An antibody against an Enterococcus thioredoxin-domain protein

The surface this antibody fragment covers is a short helical stretch and its neighbouring loops on a thioredoxin domain-containing protein from Enterococcus. Lysine and arginine side chains share the patch with a glutamate and several hydrophobic residues.

Target sequence: MVKQNEKAMLNQEKERAAVVLADNETCVLFFYKDTCADCQKVYPTVYEEDQGENNIVFINLNQPKNRHYIKTYTLEKVPTFVTPKRRYVGTDTRKIQQLIAENNDERSED

Starting antibody: VH: QVQLVQSGAEVKKPGASVKVSCKASGYDFSYSFMHWVRQAPGQGLEWMGEIIQVLDDINYNEKFKSRVTMTRDTSTSTVYMELSSLRSEDTAVYYCARTEDYMTLVLWGQGTTVTVSS VL: DIQMTQSPSSLSASVGDRVTITCRASQGIDNALAWYQQKPGKAPKLLIYSASSLQTGVPSRFSGSGSGTDFTFTISSLQPEDIATYYCQQSYTQSLTFGQGTKLEIK

Predicted complex (target, then binder):
Amino acid sequence: MVKQNEKAMLNQEKERAAVVLADNETCVLFFYKDTCADCQKVYPTVYEEDQGENNIVFINLNQPKNRHYIKTYTLEKVPTFVTPKRRYVGTDTRKIQQLIAENNDERSED
Amino acid sequence: QVQLVQSGAEVKKPGASVKVSCKASGYDFSYSFMHWVRQAPGQGLEWMGEIIQVLDDINYNEKFKSRVTMTRDTSTSTVYMELSSLRSEDTAVYYCARTEDYMTLVLWGQGTTVTVSS
Amino acid sequence: DIQMTQSPSSLSASVGDRVTITCRASQGIDNALAWYQQKPGKAPKLLIYSASSLQTGVPSRFSGSGSGTDFTFTISSLQPEDIATYYCQQSYTQSLTFGQGTKLEIK
Repeated sequence: MVKQNEKAMLNQEKERAAVVLADNETCVLFFYKDTCADCQKVYPTVYEEDQGENNIVFINLNQPKNRHYIKTYTLEKVPTFVTPKRRYVGTDTRKIQQLIAENNDERSED
Repeated sequence: QVQLVQSGAEVKKPGASVKVSCKASGYDFSYSFMHWVRQAPGQGLEWMGEIIQVLDDINYNEKFKSRVTMTRDTSTSTVYMELSSLRSEDTAVYYCARTEDYMTLVLWGQGTTVTVSS
Repeated sequence: DIQMTQSPSSLSASVGDRVTITCRASQGIDNALAWYQQKPGKAPKLLIYSASSLQTGVPSRFSGSGSGTDFTFTISSLQPEDIATYYCQQSYTQSLTFGQGTKLEIK
């Protein structure tokens, strides 16, 4: 139902935070816009995946200070997921969850 | 060098529409963050909206949202601003401007004077 | 929207004077503040970005300071060519807003 998603978005008043990425960032980078329908569709799944691991960086492109990442990461569409080894553009939650899980495994091995 | 060249002055009657063009030259047109800013005679600067070229994403100032349309033509490296239902208070110089990082307006067009009079 | 209030609205000073213009934001904007110079009949020109960073090619007599809600623009030694209107602008949100401007004249 839409109400769970609306509550998640309201609880993320900080989702427009400016983000400075670490030099050797190994987390999943989640590039989105809070006003984007496709982003809203996947956001609850990404939020849940982050709760147990704190391993996803949420980068809202509606925050002006985050916009330089559009050029840096050659973003042409949102949502986009980037890890050190992988990139996924789309809304398939199974593929998103797999990308996150594989990245978690790779981070724990290093 | 990137330059922004705007279309010429316009004289319009109330109720008409105006479409101002802004042609960019330069390497990174697709990653340009283009803005429209207007200035009424003797007044300050007023932001109207922006277009993020590569994402085809547009953010309007709510004041103008019902009357403004911003578009682009990548084949000619041109952005457009169309303002409809013109009123005398829309008399102003209209500027296009470009940002890269930090949302500061580094490069400005020469301005387009729009005069709305009966 | 974030309101930007400049002070003073107009100012007269002599060549060589130190000139100070202030800009206040209606909420905290970190350092997301720029200063522009506009001469009559011309488009605005960016002088300072990120509150205190000098744009390339801008003379060092221009400076900016501040963070949060209170910002200051300074010309250390006023020159005749500095006659202009000066604007601050916040970029903390996508809805950019400008101060009302400060008209600077030479006595």

The structures are computed, and every effect comes from a model's assessment of the interface, with nothing measured. Numbering runs sequentially along each chain. Antibody residues are marked heavy or light, and all others belong to the target. Each variant is built on, and compared with, the best design so far.

Do heavy leucine 55 to tyrosine and light serine 91 to isoleucine make the antibody stickier? The leucine rests against Leu75, Glu76 and Lys77, while the serine grazes Pro64.

Prediction: No, less sticky. The model finds no reliable pose for this variant, so the contacts cannot show which substitution is responsible.

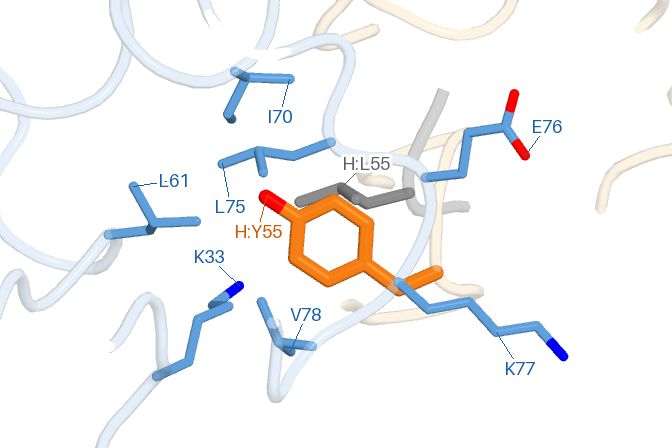
Heavy leucine 55 to tyrosine near target Leu75, Glu76 and Lys77, with the old side chain gray, the new one orange and the target's residues blue. In every panel, a dashed line is a polar contact in that particular model; some don't hold up in repeat predictions, and the text doesn't count them.

Do heavy phenylalanine 33 to serine and heavy leucine 55 to phenylalanine leave binding intact? The original phenylalanine lies against Arg67 and Ile70, and the leucine against Leu75 through Lys77.

Prediction: Yes, and they improve it, so both are kept. Heavy Phe55 retains the leucine's partners and adds Lys33, Leu61, Ile70 and Val78. Heavy Ser33 only brushes Arg67, and heavy Tyr31 reaches Thr74. The new ring plausibly fills a hydrophobic hollow, though the serine may share the credit.

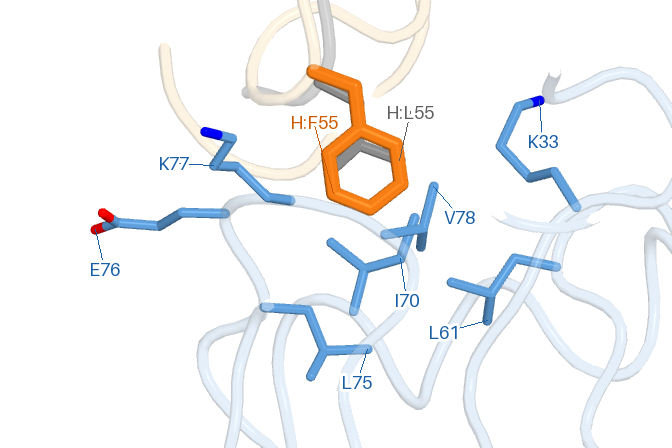
Heavy leucine 55 to phenylalanine among target Leu61, Ile70, Leu75 and Val78.

Should light aspartate 30 to tyrosine with light glutamine 94 to methionine be avoided? The aspartate forms a salt bridge with Lys65, and the glutamine sits against Asn62.

Prediction: Yes, binding drops. Light Met94 touches Asn62, Pro64 and Arg67, but light Tyr30 finds no lasting partner. The added packing may not repay the lost charge pair.

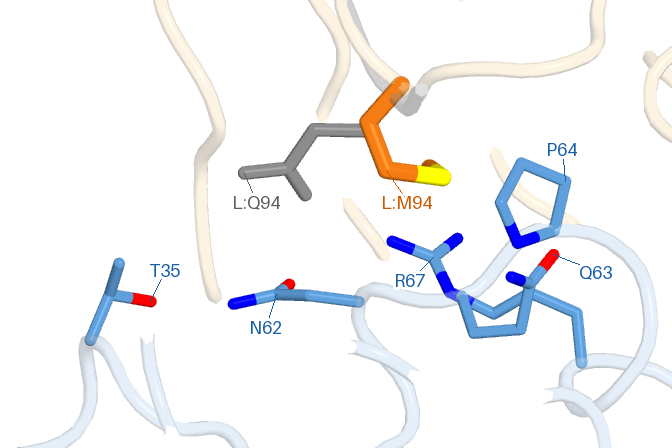
Light glutamine 94 to methionine beside target Asn62, Pro64 and Arg67.

Do heavy methionine 103 to valine and light asparagine 31 to glutamate give a stickier antibody? The methionine leans on Pro64 and Arg67, and the asparagine skims Lys65.

Prediction: No, a less sticky one. Heavy Val103 loses touch with the target, probably because it is too short, and light Glu31 forms no salt bridge with Lys65 to compensate.

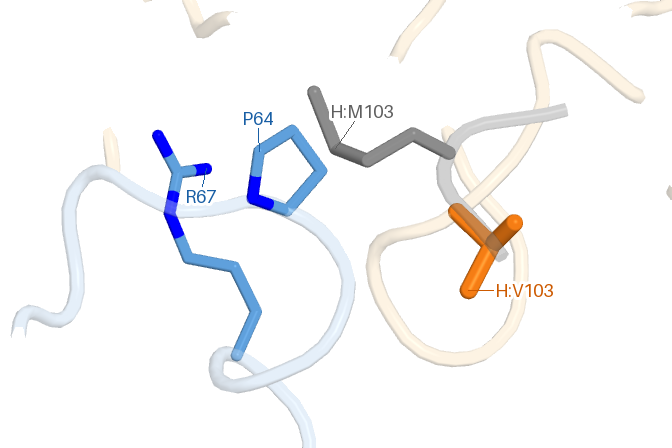
Heavy methionine 103 to valine near target Pro64 and Arg67.

Does binding survive heavy serine 30 to lysine? The serine has no consistent contact with the target.

Prediction: Yes, and it improves, so the lysine stays. It lies along Glu76 and forms a salt bridge with it, while heavy Tyr31 gains a hydrogen bond to the same glutamate. A long, positive side chain apparently reaches a partner that serine cannot.

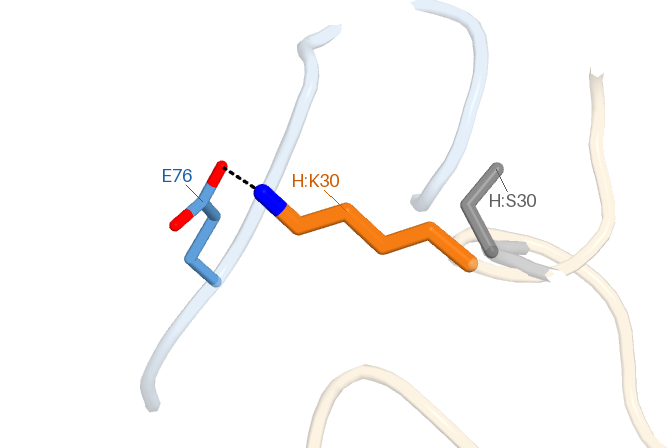
Heavy serine 30 to lysine beside target Glu76.

Should we avoid heavy aspartate 28 to valine with heavy aspartate 57 to alanine? The first aspartate grazes Lys71, and the second forms a salt bridge with Lys33.

Prediction: Yes, binding weakens. The valine makes no stable contact, and the alanine hardly reaches Lys33. Hydrogen bonds from heavy Tyr31 to Glu76 and light Gln94 to Arg67 also go. Removing negative charge beside target lysines is the likely cost.

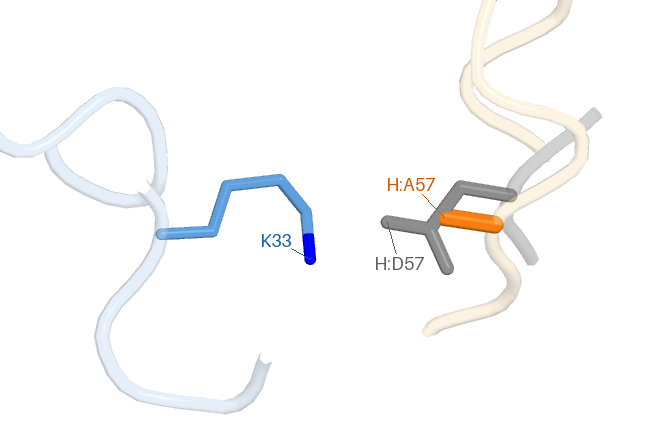
Heavy aspartate 57 to alanine beside target Lys33.

Do heavy tyrosine 31 to isoleucine and light asparagine 31 to tryptophan add stickiness? The tyrosine covers Ile70, Lys71 and Thr74 and hydrogen-bonds to Glu76. The asparagine hydrogen-bonds to Lys65.

Prediction: No, the variant is far less sticky. No dependable pose emerges. Losing the tyrosine ring or accommodating a bulky tryptophan could each be to blame.

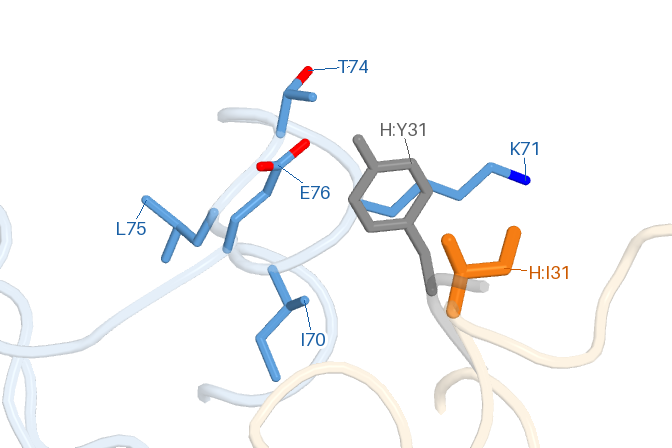
Heavy tyrosine 31 to isoleucine near target Ile70, Lys71, Thr74 and Glu76.

Does heavy valine 54 to arginine leave binding intact? The valine sits against Glu76.

Prediction: No, it severely impairs binding. The model cannot settle on a pose. A positive charge near a glutamate looks attractive, but this position may lack room for so long a side chain.

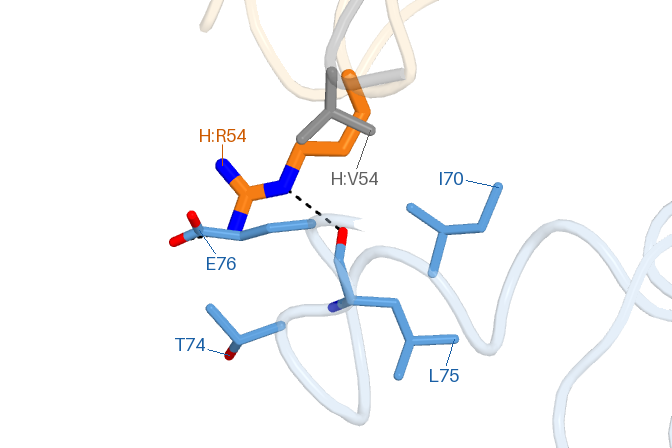
Heavy valine 54 to arginine near target Ile70, Leu75 and Glu76.

Should heavy valine 54 to phenylalanine, at that same contact with Glu76, be avoided?

Prediction: Yes, binding falls. The ring still touches Glu76, but heavy Lys30 loses its packing there and heavy Tyr31 its hydrogen bond, while heavy Ile52 leaves Arg67. Extra bulk seems to displace the neighbours.

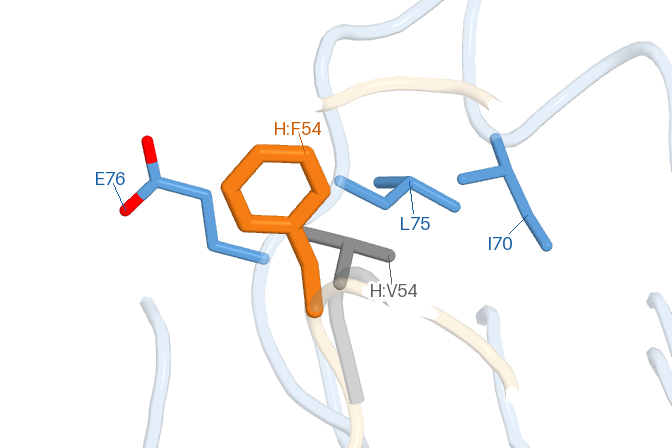
Heavy valine 54 to phenylalanine beside target Ile70, Leu75 and Glu76.

Is the antibody stickier with heavy tyrosine 31 to asparagine and heavy valine 54 to isoleucine? Both original residues touch Glu76, and the tyrosine also spans Ile70, Lys71 and Thr74.

Prediction: No, much less sticky. The isoleucine adds Ile70, but the asparagine holds none of the tyrosine's contacts, and heavy Lys30 stops packing against Glu76. The missing ring is a likely cause, although the isoleucine may contribute.

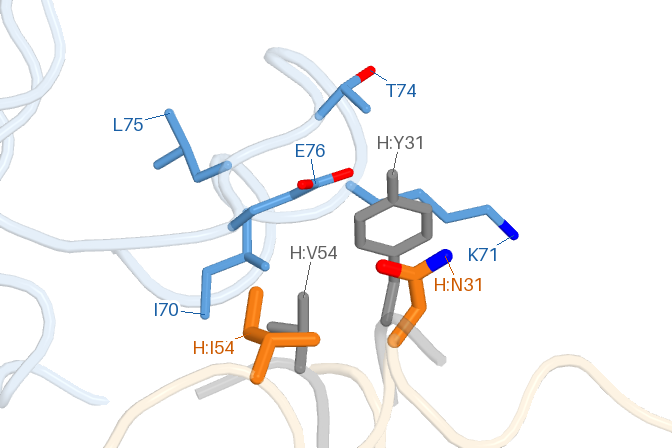
Heavy tyrosine 31 to asparagine and heavy valine 54 to isoleucine near target Ile70, Lys71, Thr74 and Glu76.

Do heavy lysine 30 to alanine and light serine 91 to arginine preserve binding? The lysine pairs with Glu76, and the serine lightly touches Pro64.

Prediction: No, they impair it. The salt bridge disappears, as does heavy Tyr31's hydrogen bond. Light Arg91 packs against Pro64 but brings positive charge close to Arg67. These costs seem to outweigh new contacts from heavy Tyr102 and heavy Met103.

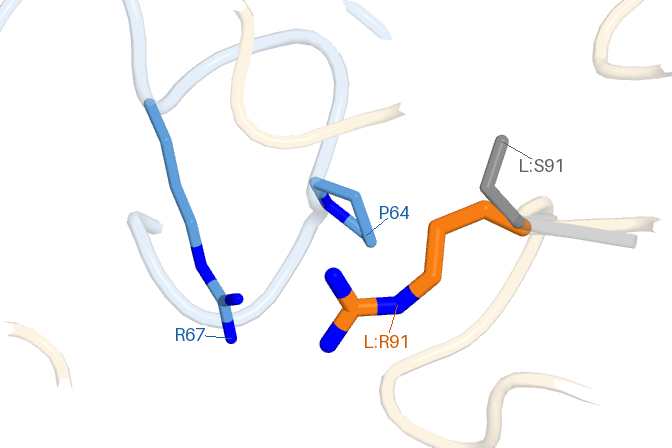
Light serine 91 to arginine beside target Pro64 and Arg67.

Is heavy aspartate 28 to leucine with heavy glutamate 50 to aspartate a pair to avoid? The aspartate brushes Lys71, and the glutamate forms a salt bridge with Arg67.

Prediction: Yes, binding drops sharply. The leucine has no regular partner, heavy Asp50 scarcely reaches Arg67, and heavy Tyr31 and light Gln94 lose their hydrogen bonds. Aspartate keeps the charge but is one carbon shorter, probably too short for this bridge.

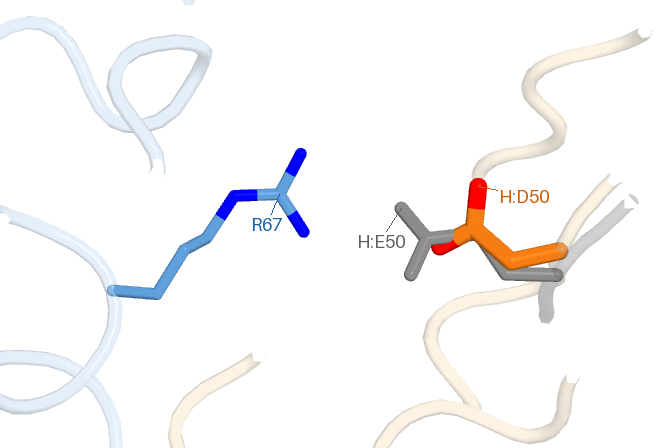
Heavy glutamate 50 to aspartate beside target Arg67.

Do heavy tyrosine 102 to arginine and light aspartate 30 to glutamate make the antibody stickier? The tyrosine rests on Lys65, which the aspartate now only skims.

Prediction: No, about equally sticky, and neither is kept. Light Glu30 forms a salt bridge with Lys65, while heavy Arg102 makes no sustained contact. The gain and loss may cancel.

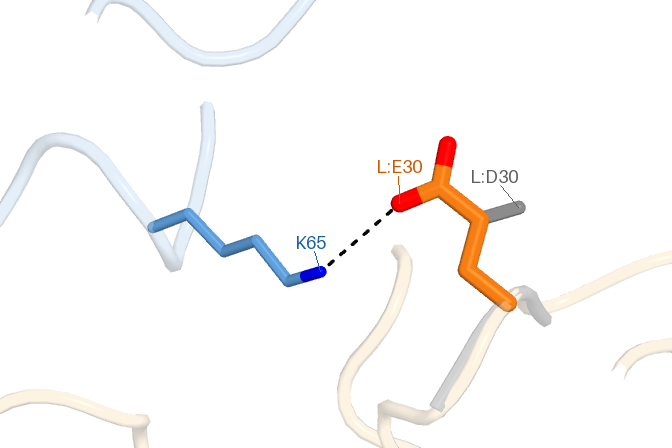
Light aspartate 30 to glutamate beside target Lys65.

Do heavy tyrosine 102 to aspartate and light glutamine 94 to glutamate leave binding intact? The tyrosine touches Lys65. The glutamine lies against Asn62 and hydrogen-bonds to Arg67.

Prediction: Yes, and they strengthen it, so both carry forward. Light Glu94 forms salt bridges with Lys33 and Arg67 and hydrogen-bonds to Asn62. Heavy Asp102 just grazes Pro64, and heavy Lys30 loses its packing on Glu76. The bridges are the most visible explanation, but both acids may suit this positive surface.

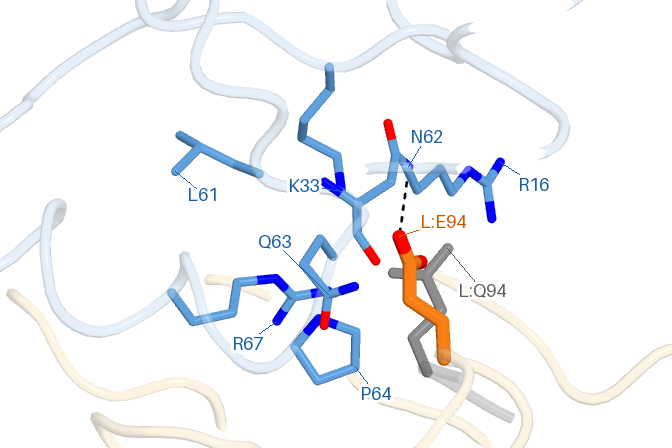
Light glutamine 94 to glutamate among target Lys33, Asn62 and Arg67.

Should heavy tyrosine 31 to phenylalanine be avoided? The tyrosine lies across Ile70, Lys71 and Thr74, and hydrogen-bonds to Glu76.

Prediction: Not necessarily; it is about neutral, and the tyrosine stays. Phenylalanine packs against Lys71, Thr74 and Glu76 without the hydrogen bond, and heavy Lys30 settles back onto Glu76. The ring appears to matter more than its hydroxyl.

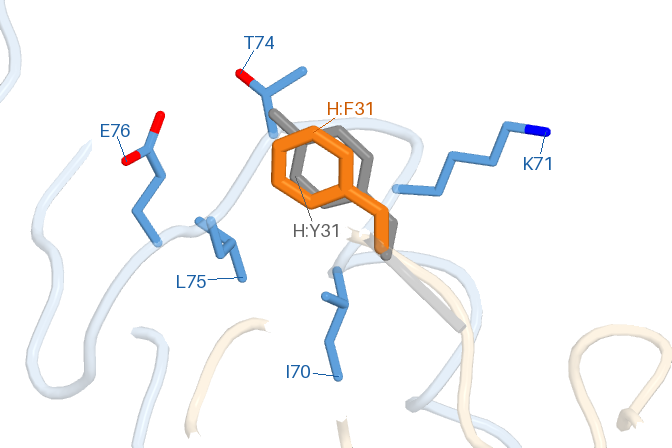
Heavy tyrosine 31 to phenylalanine beside target Lys71, Thr74 and Glu76.

Can heavy threonine 99 to serine and light leucine 96 to alanine make the antibody stickier? Neither original residue keeps contact with the target.

Prediction: Yes, stickier, and both are kept. The new residues also stay off the target. Elsewhere, heavy Ser33 hydrogen-bonds to Arg67, heavy Asp102 packs against Pro64 and heavy Lys30 against Glu76, while heavy Tyr31 loses Thr74 and its hydrogen bond. Smaller side chains may let the loops resettle, but no direct contact explains the gain.

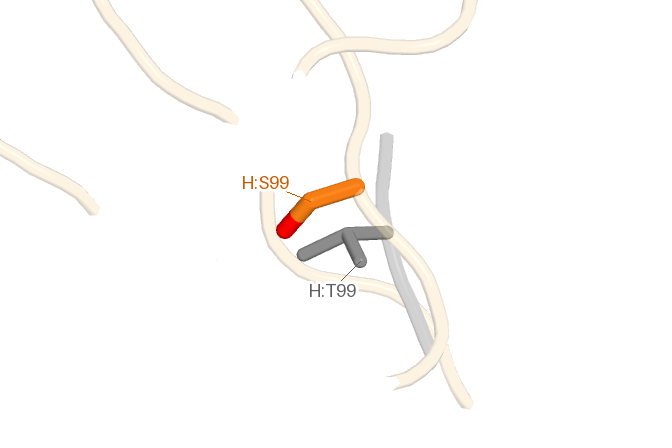
Heavy threonine 99 to serine, with no target residue close enough to draw.

Does binding hold up after heavy isoleucine 52 to aspartate? The isoleucine packs against Arg67.

Prediction: No, it suffers. The aspartate only brushes Lys33. Heavy Val54 gains Ile70, but heavy Ser33 loses its bond to Arg67 and light Glu94 its bridge to Lys33. Nonpolar packing seems more useful here than another acid.

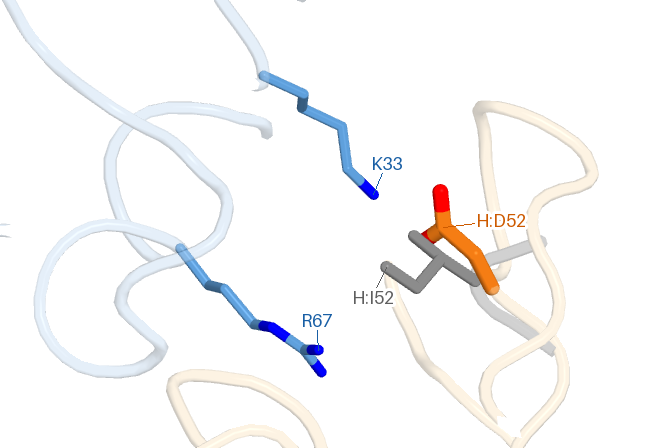
Heavy isoleucine 52 to aspartate near target Lys33 and Arg67.

Should heavy aspartate 57 to asparagine with light glutamate 94 to arginine be avoided? Both acids form salt bridges with Lys33, and the glutamate also engages Arg67, Asn62 and Pro64.

Prediction: Yes, binding drops steeply. Heavy Asn57 hydrogen-bonds to Lys33, light Arg94 pairs with Asp34, and light Asp30 bridges to Lys65. However, the original bridges are gone, along with contacts from heavy Ser33, light Asn31 and light Tyr92. Making this corner more positive probably works against the nearby Lys33 and Arg67.

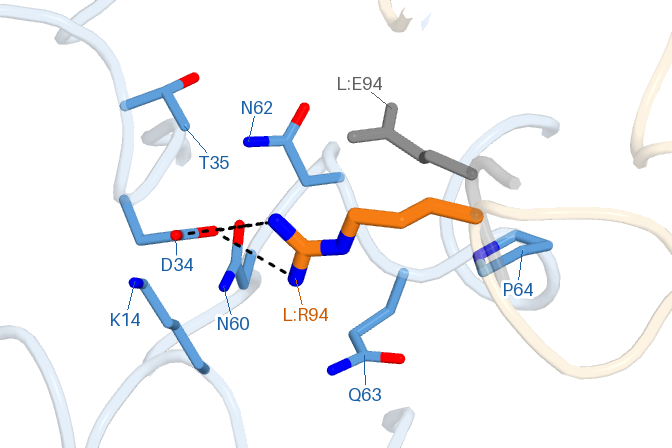
Light glutamate 94 to arginine near target Asp34, Asn62 and Pro64.

The best design overall carries heavy Lys30, Ser33, Phe55, Ser99 and Asp102, with light Glu94 and Ala96. Its modelled interface is confident, and it is predicted to bind far better than the starting antibody.

Final antibody: VH: QVQLVQSGAEVKKPGASVKVSCKASGYDFKYSSMHWVRQAPGQGLEWMGEIIQVFDDINYNEKFKSRVTMTRDTSTSTVYMELSSLRSEDTAVYYCARSEDDMTLVLWGQGTTVTVSS VL: DIQMTQSPSSLSASVGDRVTITCRASQGIDNALAWYQQKPGKAPKLLIYSASSLQTGVPSRFSGSGSGTDFTFTISSLQPEDIATYYCQQSYTESATFGQGTKLEIK

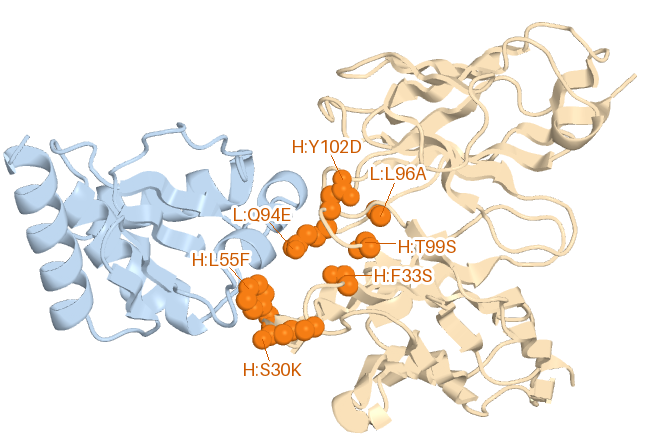
The final complex, with the target pale blue, the antibody pale orange and the substituted side chains as orange spheres.

The predictions favor well-placed acids around the target's Lys33 and Arg67: glutamate at heavy 50 and light 94, and aspartate at heavy 57. On the target's Glu76 they favor the opposite charge, a lysine at heavy 30. Packing comes from phenylalanine at heavy 55 in the hollow by Leu61, Ile70 and Val78, an aromatic ring at heavy 31 over Lys71, isoleucine at heavy 52 against Arg67, and methionine at heavy 103 on Pro64. Small residues at heavy 33, heavy 99 and light 96 accompany predicted gains, though none is tested alone.

The predictions argue against enlarging heavy Val54, putting an acid at heavy 52 or removing the ring at heavy 31. Variants that shorten or neutralize the bridging acids, or put arginine at light 91 or 94, also fare worse. Matching charge appears to help only where the side chain has both the reach and the room.